# Editing an antibody against an XRE-family regulator

The target is a *Streptosporangium* transcriptional regulator with an XRE-family helix-turn-helix domain, and the sequence shown may cover only one domain. The site is mostly helical, mixes charged and hydrophobic residues, and includes the end of the chain.

Target sequence: MRDITRARQQMGARLKELRLDAKMTGRQLAARYGWQASKVSKLENGRQTPSADDIRSWCDAVQDYSG

Starting antibody Fv: VH: QVQLQESGPGLVKPSETLSLTCTVSGGSIISSSTWLGWIRQPPGKGLEWIGSIIVGVNTSYNPSLKSRVTISVDTSKNQFSLKMNSMTAADTAVYYCARKDYRPVRIGGRIRYRGIEYWGQGTLVTVSS VL: QSALTQPPSVSGAPGQRVAISCTGSSAIIGVFFLVHWYQQLPRTAPKLLIYGNDERASGVPDRFSGSQSGTSASLVITGLQPEDEADYFCQSLDVSLKAKVFGTGTKVTVL

Predicted structure:
């Protein structure tokens, strides 16, 4: 079994947890950075690998919205 | 041009409530994308985020403090405030108010991520019997 | 308590190079860490120095630089000056606290 798909799914799940803990919708996060509506769900479900800028943007947004 | 100034008592008795106010000049606290925060620093120690507010959006608190902390805003006075209940000697610290513009700015294909740009000069609060 | 670890102190002679590490503990955050750096001169408020890992704030000399790799970020001061003697703090997101956190702080001493 390859670990790449599992690692991507684990990364996506952790990104989703961070967004949900900050009480942000996927739409809010996508709108903040001008992303396509589906990008957040693809990253969170492990269907797409996040870039370094995607992760930085996630951290940036979560730091401001957390609560 | 934006300036922040803390005001409030320098001495608080144990078990009492601290109330601090931050007055903002040179910029409205209700401008879109404004983040307002409170940070403290015990003498000779590091910085601790207490909590923050994005006006009209959400208020966030440090989990270790949230049971006794309230942040509020008075838009008519361009002020925001910190209330912290049940003060103890461990809460003796310099208290800073802070501000940032939290909206990312895209220039070409690059995103500029914001840090905390504006800090008050700090006010020492001593908790003493 | 802080999830961002820094050395307690570093020192150097004028003109030398010093480096300050900042290490996070989250697997997701530790891969592509977003860090800001603050300088705190004695008896003053912190001042934003580096934002977004590597961008200098307005008025910050180019002898200050930031970088990030893996679970670490680094602040480097080249050409060390007496006025650089200060405390330096990194700041990021702590995944376990789900909160904005500052590093433990590093005192830079100019010999």
């Amino acid at each position: 079994m390859r670990d790449i798909t599992r690692a991507r799914q684990q990364m996506g799940a952790r990104l989703k947890e961070l967004r949900l803990d900050a009480k942000m919708t996927g739409r809010q996060l996508a709108a903040r950075y001008g992303w396509q509506a589906s990008k957040v769900s693809k990253l969170e479900n492990g269907r797409q690998t996040p870039s370094a800028d995607d992760i930085r943007s996630w951290c940036d947004a979560v730091q401001d919205y957390s609560g | 041009q934006v300036q922040l100034q803390e005001s409030g008592p320098g001495l608080v008795k144990p078990s009492e409530t601290l109330s601090l106010t931050c007055t903002v000049s040179g910029g409205s606290i209700i401008s879109s994308s404004t983040w307002l925060g409170w940070i403290r620093q015990p003498p000779g120690k590091g910085l601790e985020w207490i909590g923050s507010i994005i006006v009209g959006v959400n208020t966030s608190y440090n989990p270790s403090l949230k049971s006794r902390v309230t942040i509020s805003v008075d838009t008519s006075k361009n002020q925001f405030s910190l209330k912290m209940n049940s003060m103890t000697a461990a809460d003796t610290a310099v208290y800073y108010c802070a501000r940032k513009d939290y909206r990312p700015v895209r220039i070409g294909g690059r995103i500029r991520y914001r840090g905390i740009e504006y800090w008050g000069q700090g006010t020492l609060v001593t908790v003493s019997s | 308590q802080s999830a961002l670890t820094q050395p307690p102190s570093v020192s150097g002679a004028p003109g030398q190079r010093v480096a300050i590490s900042c290490t996070g503990s989250s697997a997701i955050i530790g891969v592509f860490f977003l860090v800001h750096w603050y300088q705190q001169l004695p008896r003053t408020a912190p001042k934003l120095l580096i934002y977004g890992n590597d961008e200098r704030a307005s008025g910050v000399p180019d002898r200050f630089s930031g970088s990030q790799s893996g679970t670490s970020a680094s602040l480097v001061i080249t050409g060390l000056q007496p006025e650089d003697e200060a405390d330096y703090f990194c700041q990021s997101l702590d995944v376990s606290l789900k909160a904005k956190v500052f590093g433990t702080g590093t005192k830079v001493t100019v010999l």

H: and L: mark the antibody's heavy and light chains, each numbered sequentially, and unprefixed residues belong to the target. Each mutant is compared with the parent, the best design so far. All structures and outcomes are computed rather than measured, so experiments might show different effects.

## 1. H:N58V and H:S60L

Problem: H:N58 and H:S60 hydrogen-bond to the backbones of Y65 and S66, respectively. What happens when both become hydrophobic?

Solution: The mutant ranks worse, and the parent stays. No reliable pose emerges, though losing two polar contacts is a plausible cause.

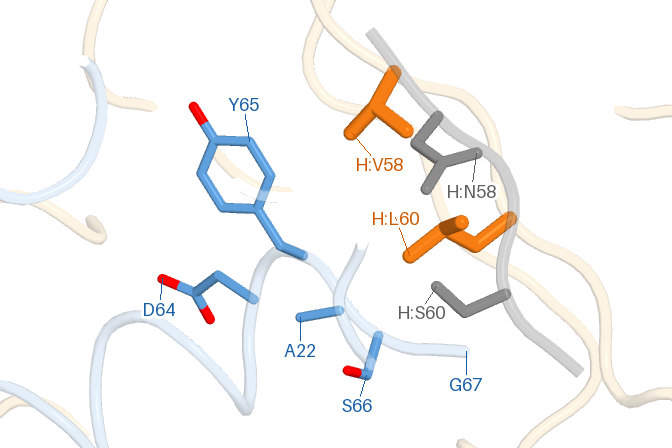
H:N58V and H:S60L near Y65, S66 and G67, with old side chains gray, new ones orange and target residues blue. Throughout, dashed lines are the polar contacts of just the one model drawn; some don't hold up in repeat predictions, and the text doesn't count them.

## 2. H:R114S and L:L93H

Problem: H:R114 grazes D60, while L:L93 rests against V62 and Q63. How do serine and histidine compare?

Solution: Predicted affinity increases, and both edits carry forward. The pose shifts, with L:H93 meeting Q63 and S66 and H:S114 still grazing D60. H:K100 gains a salt bridge to D60 and H:W35 a hydrogen bond to the G67 backbone. These may outweigh the losses, which include L:K98's salt bridge to D21.

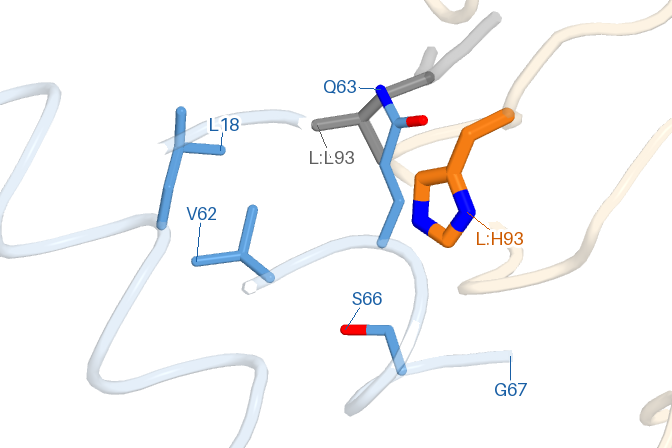
L:L93H beside V62, Q63 and S66.

## 3. H:N58F and L:D54S

Problem: H:N58 hydrogen-bonds to the Y65 backbone, and L:D54 forms a salt bridge with R56. What do phenylalanine and serine bring?

Solution: This pair underperforms in silico and is dropped. H:F58 lies against Y65, S66 and G67, while L:S54 has no lasting contact. The added packing probably cannot repay two lost polar interactions.

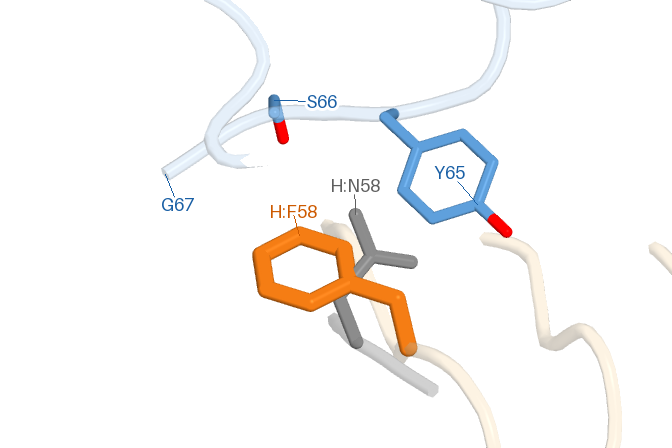
H:N58F alongside Y65, S66 and G67.

## 4. H:S60L and H:Y102D

Problem: H:S60 hydrogen-bonds to the S66 backbone. H:Y102 does so to the R32 backbone and leans on R32 and Y33. How do leucine and aspartate fare?

Solution: The mutant ranks far worse and is discarded. Its pose is uncertain, so crowding by leucine and loss of the aromatic ring are only possible explanations.

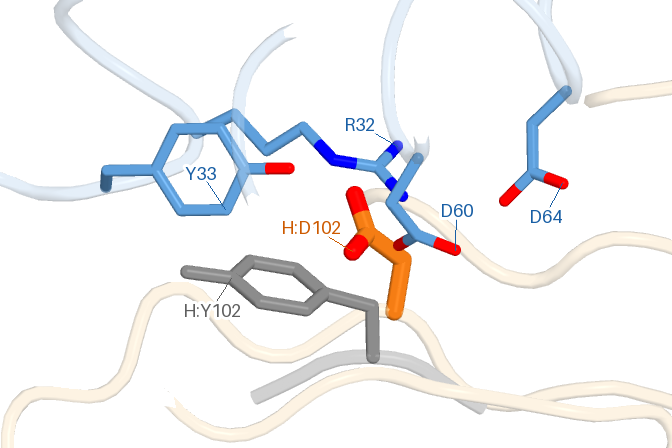
H:Y102D laid onto the earlier design's pose, near R32, Y33, D60 and D64.

## 5. H:Y102R and H:G109E

Problem: H:Y102 still engages R32 and Y33, whereas H:G109 has no regular partner. What follows from charging both positions?

Solution: Predicted affinity decreases, so the parent remains. H:R102 forms a salt bridge with D64 but sits near the positive R32, and H:E109 finds no partner. Repulsion may contribute, as may the loss of H:I54 and H:K100 packing against D64.

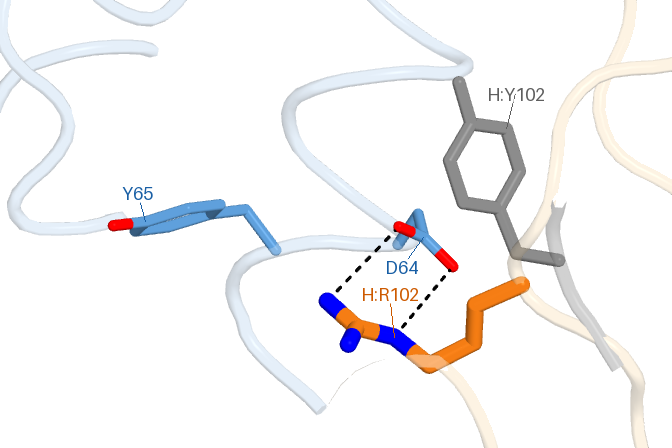
H:Y102R near D64 and Y65, with the old binder laid onto the new pose.

## 6. H:I111T and H:Y113P

Problem: In this parent, H:I111 only brushes Y33 and S57, and H:Y113 brushes D60. What do threonine and proline do here in CDR-H3?

Solution: The mutant is superior by the score and becomes the parent. H:T111 contacts Y33 and hydrogen-bonds to S57, H:P113 sits against R56 and D60, and the H:S114 backbone gains a hydrogen bond to D60. A hydroxyl and a rigid ring may together fit the loop more closely to the helix.

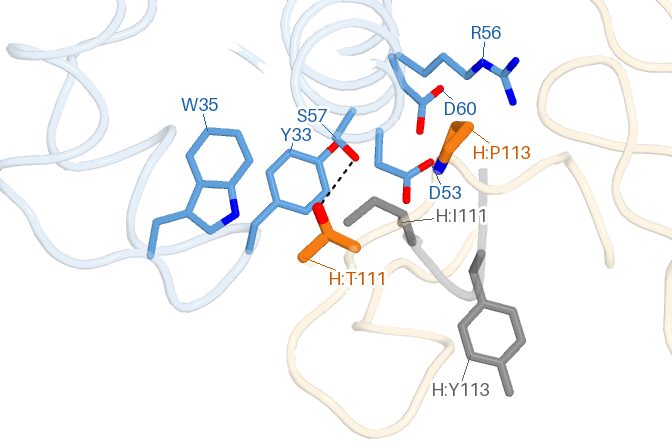
H:I111T and H:Y113P near Y33, R56, S57 and D60, with the old binder laid onto the new pose.

## 7. H:P113E and L:G52I

Problem: H:P113 rests on R56 and D60, and L:G52 skims R56. How does the site respond to glutamate and isoleucine?

Solution: The edits are predicted to weaken binding and are dropped. L:I52 reaches R56 and D60, but H:E113 has no stable contact. The H:T111–S57 and H:S114–D60 hydrogen bonds vanish, suggesting that CDR-H3 is unseated.

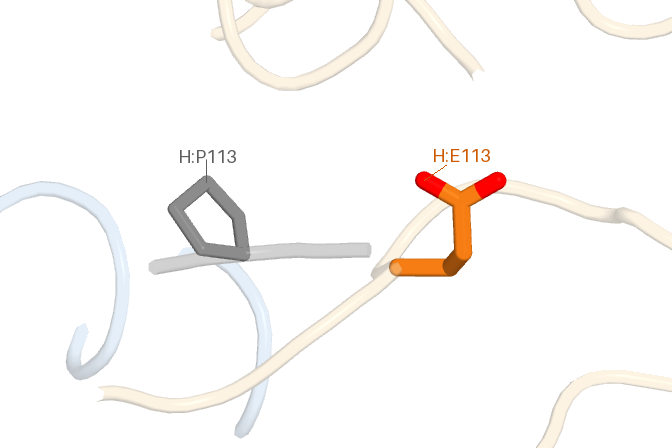
H:P113E with the old binder laid onto the new pose and no target residue close enough to draw.

## 8. L:K100T

Problem: L:K100 forms a salt bridge with D64, touches G67 and hydrogen-bonds to its backbone. What does threonine change?

Solution: Predicted affinity decreases sharply, and lysine stays. The mutant cannot be placed reliably, but this lone edit suggests that lysine's reach and charge help anchor the target's end.

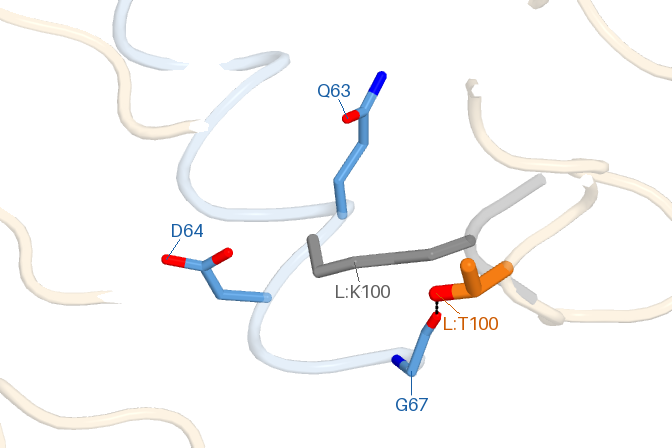
L:K100T near Q63, D64 and G67.

## 9. H:S60R and L:L34F

Problem: H:S60 now lightly touches Y65, S66 and G67, while L:L34 nestles against R56, C59 and D60. What happens when both grow?

Solution: The mutant is inferior by the score and is set aside. H:R60 contacts S66 and G67, and L:F34 meets I55 and R56 but leaves C59 and D60. The H:R110–D53 salt bridge and H:S114–D60 hydrogen bond also go, so the bulk may disturb the wider fit.

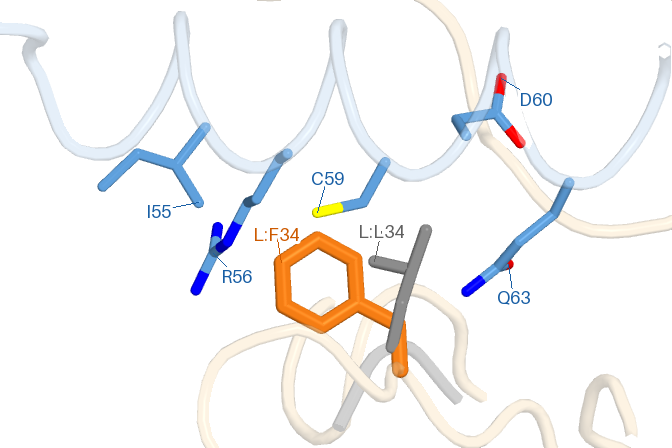
L:L34F beside I55, R56, C59 and D60.

## 10. L:E55D

Problem: L:E55 makes no persistent target contact. Does shortening it by one carbon matter?

Solution: The mutant ranks better and becomes the parent. L:D55 also lacks a partner, while L:V31 gains packing with R14 and L:H93 loses packing with S66. These contacts do not clearly explain the gain.

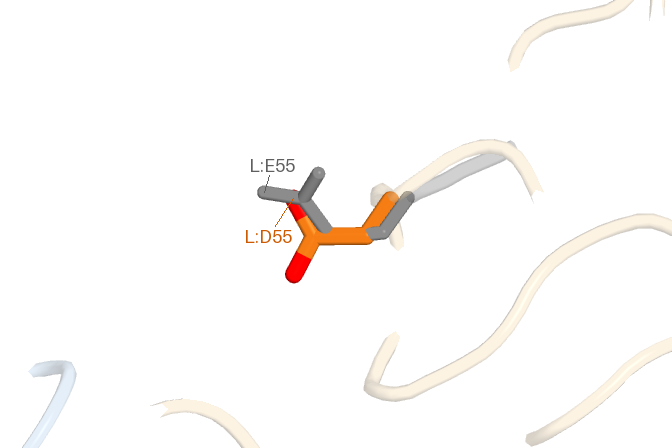
L:E55D, with no target residue near enough to draw.

## 11. H:S60A and H:Y102R

Problem: H:S60 skims Y65, S66 and G67, and H:Y102 now only rests against R32. How do alanine and arginine compare?

Solution: The pair outperforms the parent in silico and is kept. H:A60 grazes S66 and G67, while H:R102 lies against R32 and Y33 and hydrogen-bonds to the R32 backbone. Arginine paired with D64 in mutant 5, so its value seems to depend on its surroundings or the accompanying edit.

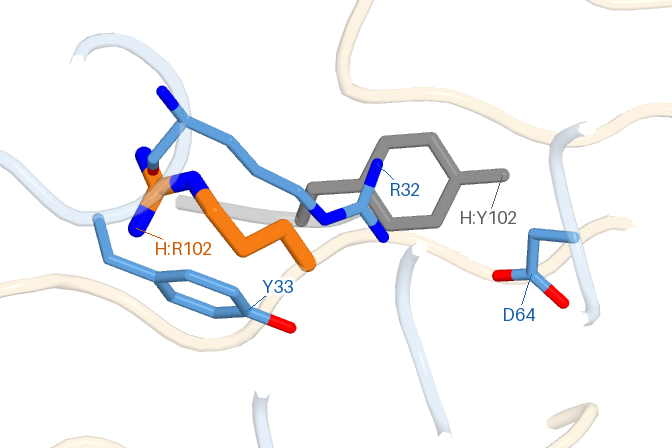
H:Y102R near R32, Y33 and D64.

## 12. L:H93L

Problem: L:H93 contacts Q63 and hydrogen-bonds to S66. What does restoring leucine do?

Solution: The reversal is predicted to weaken binding greatly, so histidine stays. Leucine keeps Q63 but cannot hydrogen-bond to S66, and H:R110 loses its salt bridge to D53. This isolated edit suggests that histidine's polar ring helps position the interface.

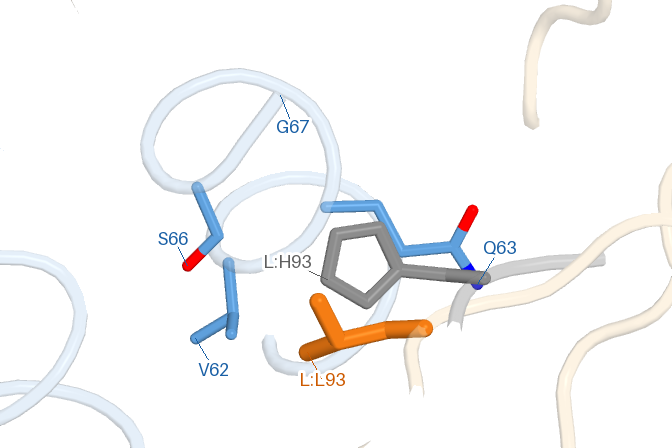
L:H93L among V62, Q63, S66 and G67.

## 13. H:R102L and L:G52W

Problem: H:R102 engages R32 and Y33, and L:G52 just reaches R56. How do two hydrophobic replacements fare?

Solution: They rank worse, and neither is kept. H:L102 retains only packing with R32, while L:W52 covers R56, S57 and D60. The lost hydrogen bond to R32 may matter, and bulk replacing L:G52 may compete with CDR-H3 for the same helix.

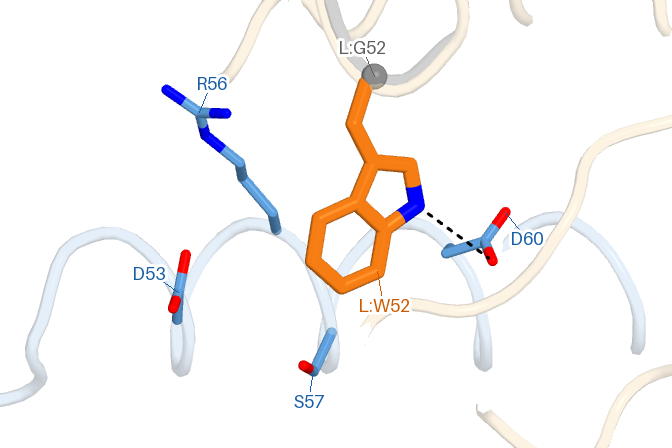
L:G52W near D53, R56, S57 and D60.

## 14. L:V31L and L:H93L

Problem: L:V31 grazes R14, and L:H93 engages Q63 and S66. What happens with leucine at both positions?

Solution: The mutant is far inferior by the score, leaving the parent unchanged. L:L31 has no lasting contact, and L:L93 lies against V62, Q63 and S66. Packing apparently cannot replace histidine's hydrogen bond, and CDR-H3 also loses backbone hydrogen bonds to S57 and D60.

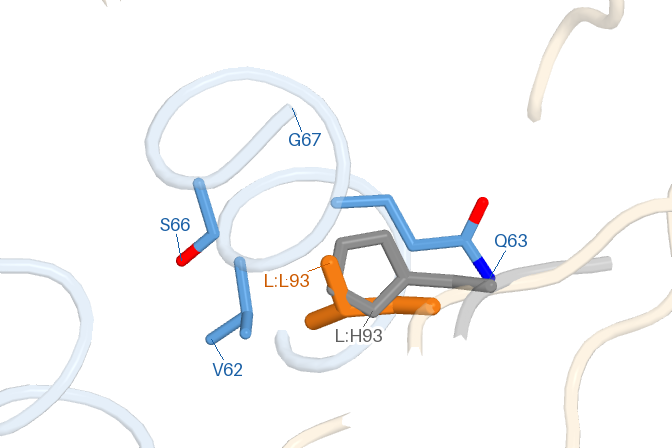
L:H93L beside V62, Q63, S66 and G67.

## 15. L:G30S and L:K98R

Problem: L:G30 has no regular partner. L:K98 touches S66, forms a salt bridge with D21 and hydrogen-bonds to the D21 backbone. What do serine and arginine change?

Solution: Predicted affinity decreases, and the parent stands. L:S30 brushes R14. L:R98 keeps lysine's contacts but approaches the positive K23, so repulsion is a possible cause.

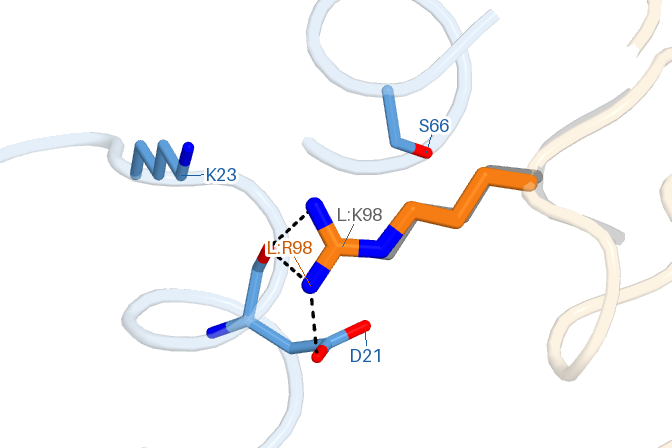
L:K98R near D21, K23 and S66.

## 16. H:T111S and H:P113V

Problem: H:T111 rests against Y33 and W35 and hydrogen-bonds to S57, while H:P113 meets R56 and D60. How do serine and valine compare?

Solution: The mutant underperforms heavily in silico and is discarded. H:S111 hydrogen-bonds to D53 and S57 but leaves both aromatic residues, H:V113 keeps proline's partners, and H:R110 loses its salt bridge to D53. Threonine's methyl group, proline's rigidity or both may be needed to seat the loop.

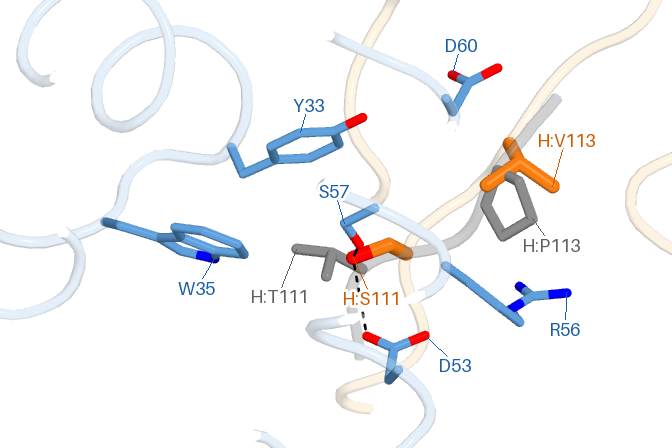
H:T111S and H:P113V near Y33, W35, D53, R56, S57 and D60.

## The resulting design

Mutant 11 is the overall best, ranking far better than the start with a confidently predicted interface. It carries H:S60A, H:Y102R, H:I111T, H:Y113P, H:R114S, L:E55D and L:L93H.

Final sequence: VH: QVQLQESGPGLVKPSETLSLTCTVSGGSIISSSTWLGWIRQPPGKGLEWIGSIIVGVNTAYNPSLKSRVTISVDTSKNQFSLKMNSMTAADTAVYYCARKDRRPVRIGGRTRPSGIEYWGQGTLVTVSS VL: QSALTQPPSVSGAPGQRVAISCTGSSAIIGVFFLVHWYQQLPRTAPKLLIYGNDDRASGVPDRFSGSQSGTSASLVITGLQPEDEADYFCQSHDVSLKAKVFGTGTKVTVL

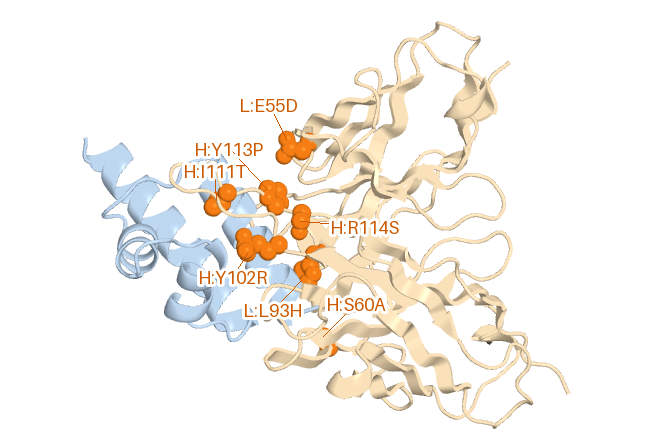
The final complex, with the target pale blue, the binder pale orange and side chains that differ from the start as orange spheres.

## What this target wants

The predictions favor positive side chains facing the target's acids: L:K100 at D64, H:K100 at D60 and D64, H:R110 at D53 and L:K98 at D21. In return, the acidic L:D54 pairs with R56. Single edits most clearly support the long, charged L:K100 and the hydrogen-bonding L:H93 beside S66. They also favor L:D55, for unclear reasons.

In CDR-H3, the modelled preference is for H:T111, offering packing to Y33 and W35 and a hydroxyl to S57, together with rigid H:P113 and small H:S114 at D60. H:R102 suits R32 and Y33 in the final setting. Hydrophobic L:F32 covers M11, L15, I55 and C59, with L:L34 alongside, while H:W35, H:I54 and the polar H:N58 hold the target's end.

The predictions disfavor shortening and neutralizing L:K100 or returning L:H93 to leucine. More tentatively, since these edits come in pairs, they argue against bulk at H:A60, L:G52 or L:L34, hydrophobic replacements for H:N58, arginine near K23, and giving up H:P113.